A helical histidine marked the site studied here, on a histidine kinase from Flavobacteriaceae (the sequence may be a single domain). Its ring, able both to stack and to hydrogen-bond, lay near a hydrophobic patch bordered by charged residues. The binder was a 116-residue nanobody. All structures and binding changes were computed by a model, and none was measured.

Target: METPNLNYINDLSGDNQEFKNKLIGILKRELPLEVELYENELKNGDYIQAALAVHKLKHKVSILGLEKSYYIASDYEDNLKEKSLVLKEDFENLLKAMQEFVIQL

Starting nanobody: EVQLVESGGGLVQAGGSLRLFCAASGFTSDFFLSAWLRQAPGKRREWVALILDGGDGDYADSVKDRFTISRDNAKNTVSLQMNSLKPEDTAIYFCARFAPPHHTLWGQGTQVTVSS

Predicted complex (target, then binder):
Amino acid sequence: METPNLNYINDLSGDNQEFKNKLIGILKRELPLEVELYENELKNGDYIQAALAVHKLKHKVSILGLEKSYYIASDYEDNLKEKSLVLKEDFENLLKAMQEFVIQL
Amino acid sequence: EVQLVESGGGLVQAGGSLRLFCAASGFTSDFFLSAWLRQAPGKRREWVALILDGGDGDYADSVKDRFTISRDNAKNTVSLQMNSLKPEDTAIYFCARFAPPHHTLWGQGTQVTVSS
């Protein structure tokens, strides 16, 4: 339904190619590391640290133009703070789509 | 209503330093990215620096190693330390801050003038 895109990055950077390239470079570098951190913290049962990882990841959701999916990530962050896994599969499907998109950039 | 206000601009001699501040008022937003841009008379607005939440600053080549962007989450401010200033750094400096899902806020700008 909602798919990753560059609309927000283009709005932020306008015609400034140096700025745009910095944002894309940050995504390519940080997204896989932040996904790995999230997965490790959840595997270790550290739900507070997993929620902190989701907090960073939801900003990448916004940067990739996923306006509706941002609220899924935000709600999942809150659920983790309450030791709930509601929305876990929805969030992890979102991460898969984001990583597939960023690899193609 | 959230507003961004820049401060710290002024007149300084070449080789000097200034620190700019950008404060948000009426704030409840989760700013995840902040940037400084500048515009000299007769020129296009150019990007100077950016900082992501939890990240280090990134800089345009023209200011790298002279400027440092920082954020203070407790005061909800972002700042730009400008060292070794040159006359070509003379410009109006603008703060921009970005909040999810797609909010972009701009300040009105602060003048920096570097005399030789």
């Amino acid at each position: 339904m909602e798919t990753p895109n560059l609309n927000y990055i283009n709005d932020l950077s306008g015609d400034n190619q140096e700025f745009k390239n910095k944002l894309i470079g940050i995504l390519k570098r940080e997204l896989p590391l932040e996904v790995e951190l999230y997965e490790n913290e959840l595997k270790n049962g550290d739900y507070i640290q997993a929620a902190l990882a989701v907090h960073k990841l939801k900003h990448k959701v916004s940067i990739l133009g996923l306006e509706k999916s941002y609220y899924i990530a935000s709600d999942y962050e809150d659920n983790l703070k309450e030791k709930s896994l509601v929305l876990k599969e929805d969030f992890e499907n979102l991460l898969k789509a984001m990583q597939e998109f960023v690899i193609q950039l | 209503e959230v507003q961004l206000v820049e401060s710290g601009g002024g007149l300084v001699q070449a080789g000097g330093s200034l620190r700019l501040f950008c404060a948000a008022s009426g704030f409840t937003s989760d700013f995840f990215l902040s940037a400084w841009l500048r515009q000299a008379p007769g020129k296009r607005r150019e990007w100077v620096a950016l900082i992501l939440d939890g990240g280090d600053g990134d800089y345009a080549d023209s200011v790298k190693d002279r400027f440092t962007i920082s954020r203070d989450n407790a005061k909800n401010t972002v700042s730009l330390q400008m060292n070794s200033l040159k006359p070509e750094d003379t410009a109006i400096y603008f703060c921009a801050r970005f909040a999810p899902p797609h909010h972009t806020l701009w300040g009105q700008g602060t003048q920096v003038t570097v005399s030789s």

Numbering is sequential along each chain and follows no antibody scheme. Initially, the nanobody's CDR1 met that histidine, target His59, while CDR2 and the framework covered target Phe19, Lys22 and Ile26, and CDR3 reached target Tyr8 and Tyr70. Every swap was in the nanobody, and each mutant was compared with the parent sequence, meaning the best design up to that point.

## Mutant 1: positions 32 and 100

Phe32Met/Pro100Val scored below the parent sequence and was dropped. In CDR1, methionine covered the same target residues as phenylalanine: His59, Ser62 and Ile63. In CDR3, valine kept proline's contact with target Tyr70 and added His59. Nanobody Asp58 stopped packing against target Lys22, but the contacts offered no clear explanation.

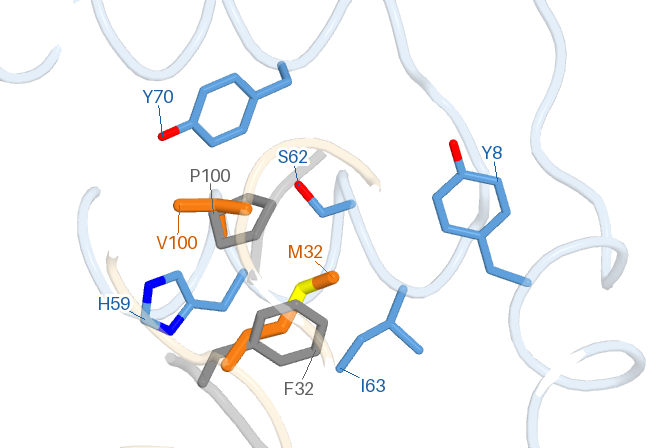
Phe32Met/Pro100Val near target His59, Ser62, Ile63 and Tyr70, with old side chains gray, new ones orange and target residues blue. Each close-up shows one of several predicted models, with close polar atoms joined by dashes; the text follows the consensus of the predictions, so the two can differ.

## Mutant 2: positions 59 and 100

Tyr59Gln/Pro100Gly was a poorer predicted binder. Position 59 in CDR2 only grazed the target with either side chain. Glycine gave up proline's packing against target Tyr70, and losing that cover, along with the ring's stiffness, may have outweighed new polar contacts elsewhere.

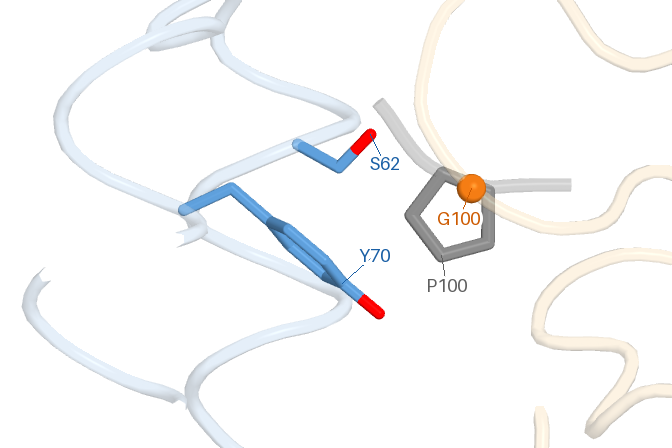
Pro100Gly beside target Ser62 and Tyr70.

## Mutant 3: positions 52 and 101

With Leu52Asp/Pro101Leu, the modelled interface deteriorated sharply. Leu101 gained contacts that proline had barely made, packing against target Glu67, Tyr70 and Tyr71 and bonding to Ser62 through its backbone. In CDR2, however, Leu52 had rested on target Ile26, and aspartate replaced that hydrophobic contact with a negative charge near target Glu30. This seemed the likelier source of harm.

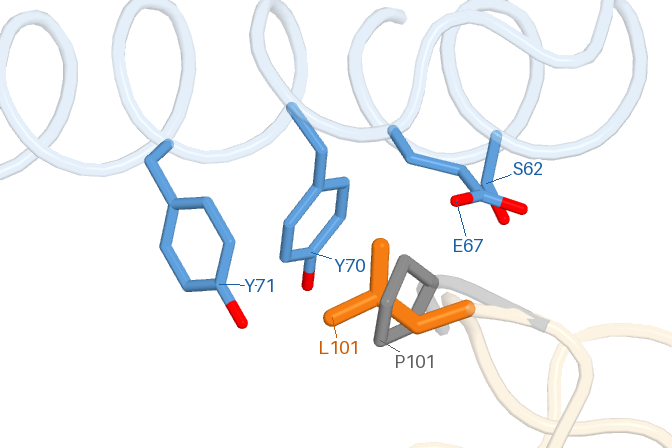
Pro101Leu among target Ser62, Glu67, Tyr70 and Tyr71.

## Mutant 4: positions 32 and 54

Phe32Pro/Gly54Ser scored above the parent sequence and replaced it. Serine gave CDR2 a hydrogen bond to target Glu30, where glycine had made no lasting contact. Proline kept target His59 but released Ser62 and Ile63, while its neighbour Leu33 settled against target Leu12 and Leu23. The new bond, a reseated CDR1 or both could have been responsible.

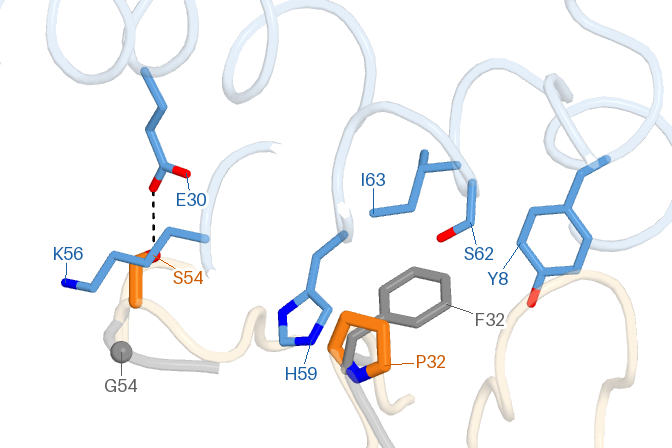
Phe32Pro/Gly54Ser with target Glu30, His59, Ser62 and Ile63.

## Mutant 5: four CDR2 positions

The predicted effect of Leu50Ala/Asp53Glu/Ser54Leu/Tyr59Phe was negative. Alanine still touched target Phe19 but no longer reached Leu23. Leu54 lay against target Glu30 with no hydroxyl to offer it, and Phe59 lacked the parent's backbone bond to target Lys22. Glu53 preserved the hydrogen bond to target His59. Thinner packing and lost bonds were both plausible causes.

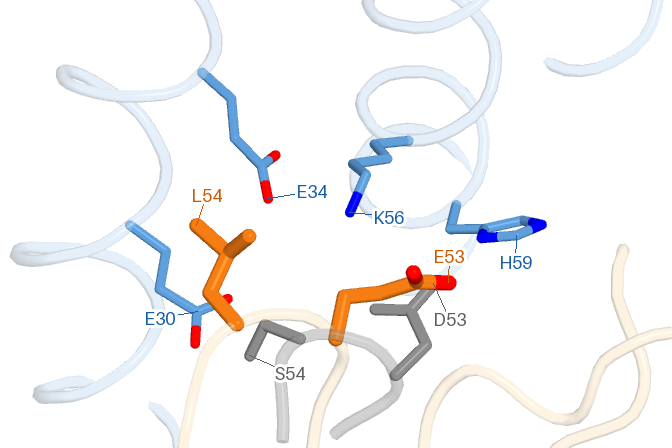
Ser54Leu and Asp53Glu near target Glu30, Glu34, Lys56 and His59.

## Mutant 6: positions 101 and 102

Pro101Arg/His102Gly scored below the parent sequence. Arginine stayed against target Tyr70 and Tyr71 and hydrogen-bonded to the latter, while glycine's backbone bonded to target Tyr8. Both CDR3 positions lost their packing on target Glu67, and nanobody Thr104 lost its own bond to Tyr8. These exchanges did not single out either swap.

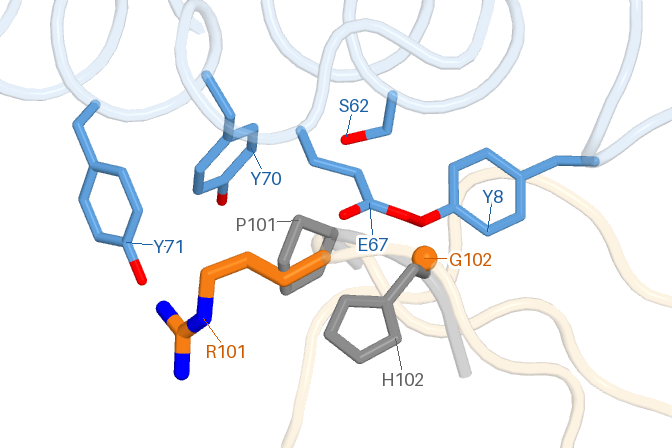
Pro101Arg/His102Gly near target Tyr8, Glu67, Tyr70 and Tyr71.

## Mutant 7: four CDR2 positions

Leu50Ile/Leu52Phe/Asp53Glu/Tyr59Phe left the modelled interface about level, so the parent sequence stayed. Ile50 added target Ile26 to its contacts, and Phe52 spread from Ile26 onto Leu23 and Leu27. The patch apparently accepted other hydrophobic shapes, though without net gain. Glu53 and Phe59 recurred from mutant 5, which cast more suspicion on that mutant's Ala50 and Leu54.

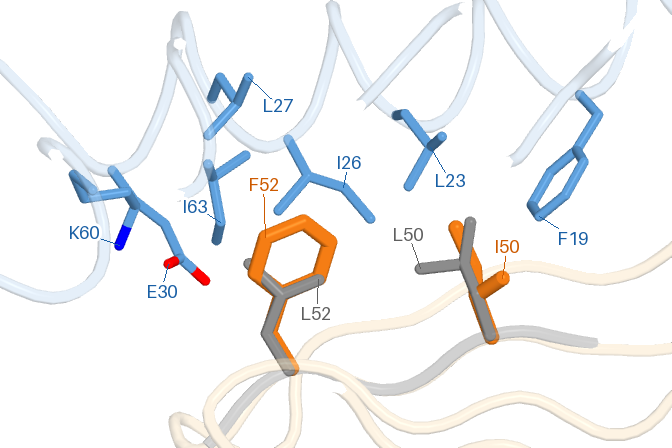
Leu52Phe and Leu50Ile against target Phe19, Leu23, Ile26 and Leu27.

## Mutant 8: positions 98 and 101

Phe98Leu/Pro101Gly scored about the same as the parent sequence and was not kept. In CDR3, leucine matched phenylalanine's contacts with target Tyr8, Ser62 and Ile63, suggesting that an aromatic ring was dispensable. Glycine surrendered proline's packing on target Glu67, Tyr70 and Tyr71. Nanobody Pro32 and Leu33 gained contact with target Ile63, perhaps compensating.

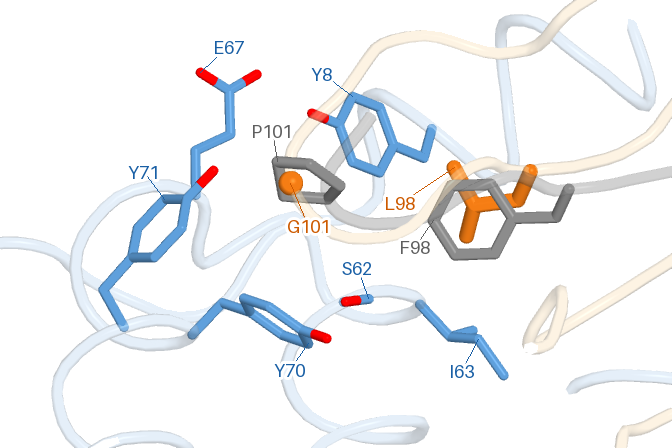
Phe98Leu/Pro101Gly with target Tyr8, Ser62, Ile63, Tyr70 and Tyr71.

## Mutant 9: positions 50 and 59

Leu50Arg/Tyr59Arg was a much poorer predicted binder. Arg50 retained target Phe19 but lost Leu23, and Arg59 made no steady contact where tyrosine's backbone had bonded to target Lys22. Hydrogen bonds to target Glu18 and Glu30 also disappeared. Burying a charge on the hydrophobic patch would be costly and may have unsettled CDR2 as a whole.

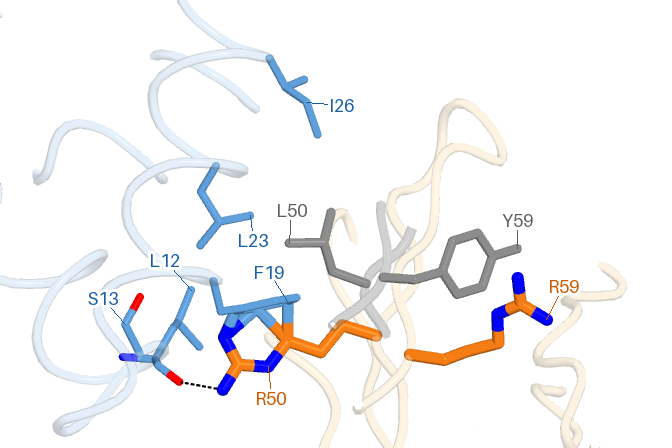
Leu50Arg/Tyr59Arg with target Leu12, Phe19, Leu23 and Ile26.

## Mutant 10: positions 58 and 104

The modelled interface deteriorated with Asp58Tyr/Thr104His. In CDR2, tyrosine packed against target Lys22 and Ile26 but could not reproduce aspartate's salt bridge to the lysine. In CDR3, histidine exchanged threonine's hydrogen bond to target Tyr8 for packing on Tyr8, Asp11 and Leu12. Nanobody Leu33 and Leu50 both lost target Leu23, so the added bulk may have disturbed the central fit.

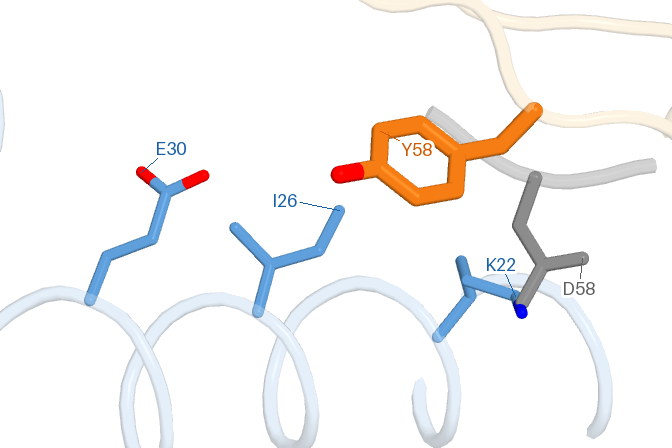
Asp58Tyr near target Lys22, Ile26 and Glu30.

## Mutant 11: positions 30 and 54

Asp30Ala/Ser54Thr had a negative predicted effect. Threonine kept serine's hydrogen bond to target Glu30 and added some packing there. Alanine in CDR1 could not replace aspartate's bond to target His59, which made it the more obvious suspect, although nanobody Tyr59 also lost its backbone bond to target Lys22.

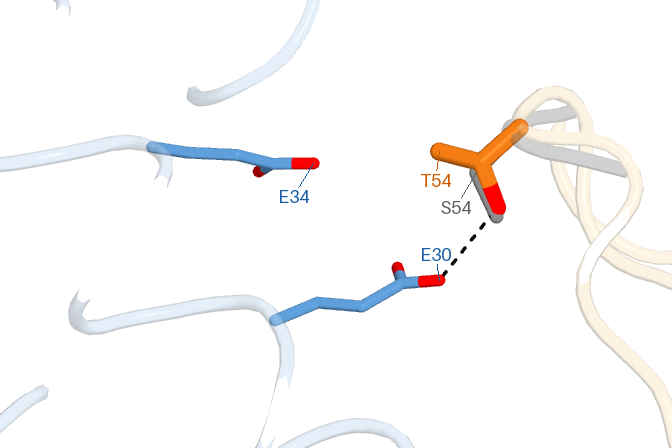
Ser54Thr beside target Glu30 and Glu34.

## Mutant 12: positions 33 and 52

Leu33Glu/Leu52Glu scored far below the parent sequence. The nanobody shifted on the target, and Glu33 traded leucine's packing on target Leu12 and Leu23 for contact with His59. Glu52 still touched target Ile26 and formed a salt bridge with Arg29, but both new carboxylates lay near target Glu30. As in mutant 3, charge repulsion and lost hydrophobic cover probably outweighed the gains.

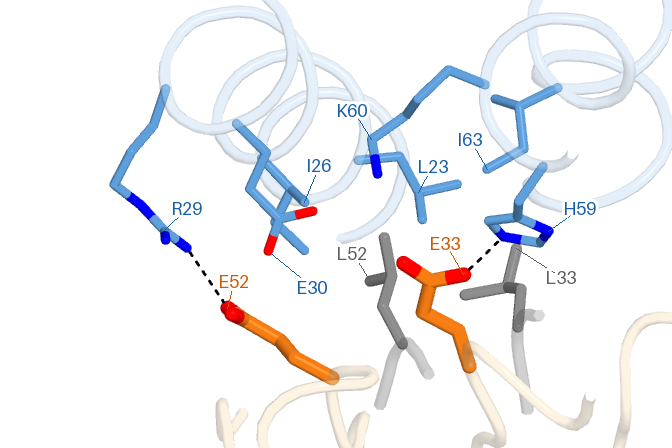
Leu52Glu and Leu33Glu near target Leu23, Ile26, Arg29, Glu30 and His59.

## Mutant 13: positions 98 and 100

Phe98Leu/Pro100Leu was a better predicted binder and became the parent sequence. Leu98 held target Tyr8 and Ile63 while releasing Ser62. Leu100 spanned target His59 and Tyr70, where proline had packed only on the tyrosine, and CDR1 gained contact with target Ile63. Mutant 8 had carried Leu98 without benefit, hinting at Leu100 or the pairing. Valine had reached the same two rings in mutant 1, so those contacts alone guaranteed nothing.

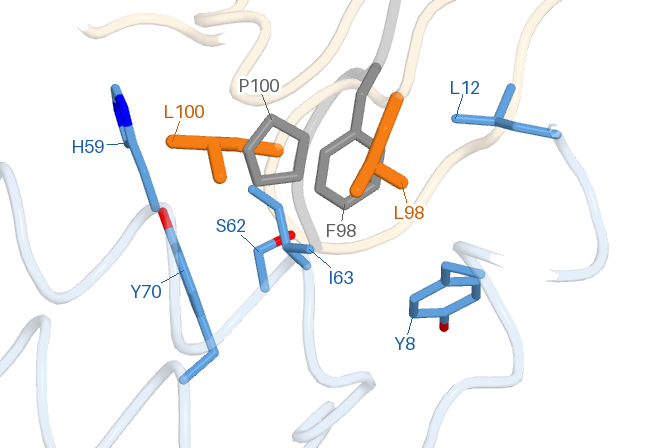
Phe98Leu/Pro100Leu among target Tyr8, His59, Ile63 and Tyr70.

## Mutant 14: CDR2 and CDR3 positions

With Asp53Tyr/Asp56Ser/His102Gly/Thr104Leu, the modelled interface improved, and all four swaps were carried forward. Tyr53 gave up aspartate's bond to target His59 but packed on both His55 and His59 and bonded to His55. Ser56 sacrificed packing on target Ile26 and a salt bridge to Arg29, yet turned a likely repulsion from Glu30 into a hydrogen bond.

In CDR3, Gly102 exchanged histidine's packing on target Tyr8 and Glu67 for a backbone bond to Tyr8, and Leu104 extended threonine's contact from target Leu12 to Asp11. No swap could be credited alone, and Gly102 had also appeared in the lower-scoring mutant 6.

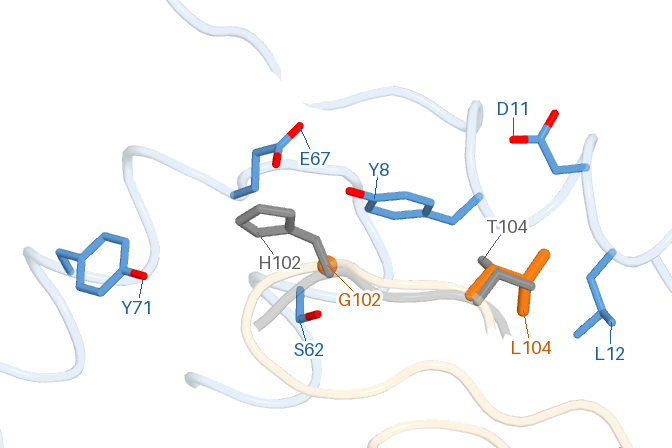
His102Gly and Thr104Leu near target Tyr8, Asp11, Leu12 and Glu67.

## Mutant 15: positions 33 and 50

The predicted effect of Leu33Lys/Leu50Pro was strongly negative. The model could not place this nanobody reliably, so its contacts were unknown. In the parent sequence, Leu33 had covered target Leu12, Leu23 and Ile63, and Leu50 had covered Phe19 and Leu23. Lysine presumably brought charge into this core, while proline may have distorted the strand leading into CDR2.

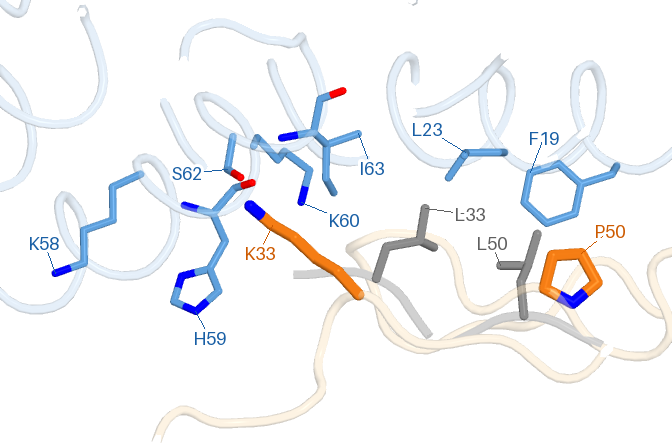
Leu33Lys/Leu50Pro laid onto the parent's pose, near target Phe19, Leu23, His59 and Ile63.

## Mutant 16: positions 54 and 101

Ser54Thr/Pro101Lys scored level with the parent sequence, which was retained. Threonine again bonded to target Glu30, supporting the suspicion that Ala30 had hurt mutant 11. Lysine kept target Tyr70 but lost proline's packing on Tyr71 and backbone bond to Ser62. Nanobody Tyr53 moved from target His55 to Glu34, Lys56 and Lys60, possibly offsetting those losses.

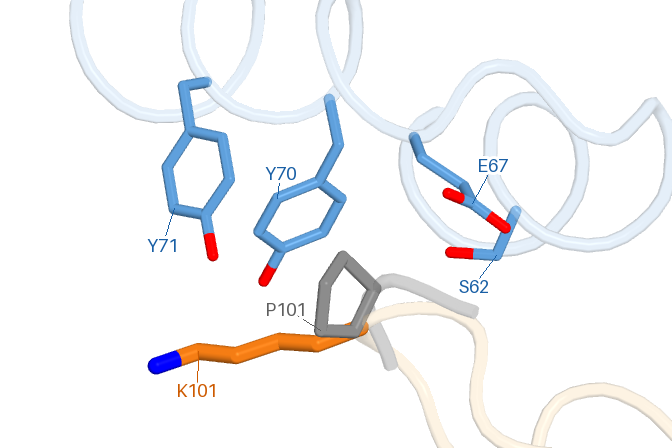
Pro101Lys near target Ser62, Glu67, Tyr70 and Tyr71.

## Mutant 17: positions 31 and 32

Phe31Tyr/Pro32Met was a poorer predicted binder. Either ring at CDR1 position 31 merely brushed target His59. Methionine added target Ser62 to proline's contacts with His59 and Ile63, but nanobody Leu33 lost Ile63 and Tyr59 lost its backbone bond to target Lys22. Proline's compact, rigid ring may have seated the neighbouring leucine better.

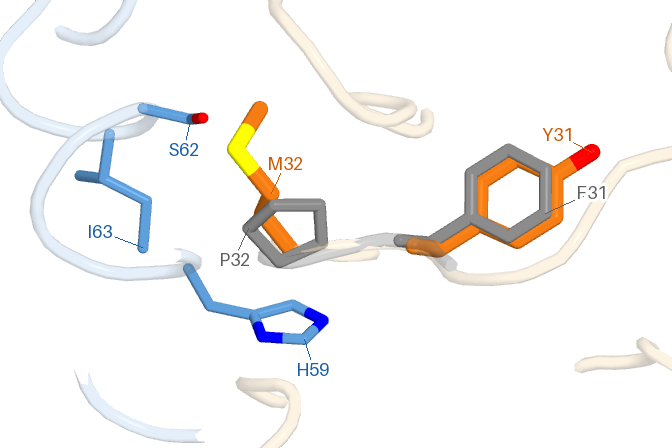
Pro32Met and Phe31Tyr near target His59, Ser62 and Ile63.

## What the predictions favored

Mutant 14 was the best design overall, a far better predicted binder than the start, with a confidently modelled interface. It carried Phe32Pro/Asp53Tyr/Gly54Ser/Asp56Ser/Phe98Leu/Pro100Leu/His102Gly/Thr104Leu.

Final nanobody: EVQLVESGGGLVQAGGSLRLFCAASGFTSDFPLSAWLRQAPGKRREWVALILYSGSGDYADSVKDRFTISRDNAKNTVSLQMNSLKPEDTAIYFCARLALPGHLLWGQGTQVTVSS

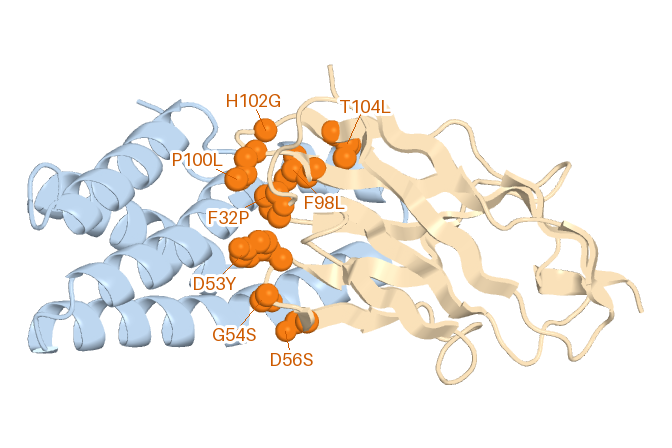
The final complex, with the target pale blue, the nanobody pale orange and side chains that differ from the start as orange spheres.

Because swaps came in groups, preferences at single positions remained inferences. Above all, the predictions favored hydrophobic side chains at nanobody positions 33, 50 and 52, covering target Leu12, Phe19, Leu23, Ile26 and Ile63. Leucines at 98, 100 and 104 extended that cover to target Tyr8, Tyr70 and Asp11. Around target His55 and His59, the favored set was Asp30, Pro32 and Tyr53.

At the polar rim, small hydroxyl side chains at 54 and 56 suited target Glu30, and Asp58 paired with target Lys22. Framework Trp47 on target Phe19 and Arg44 opposite target Asp15 were present from the start and never varied. Position 101 appeared comparatively tolerant.

The predictions argued against shrinking position 50, placing acids beside target Glu30, or removing the polar contacts of Asp30 and Asp58. The clearest thing to avoid was charge at 33, 50 or 52, since every mutant that introduced it was a much poorer predicted binder.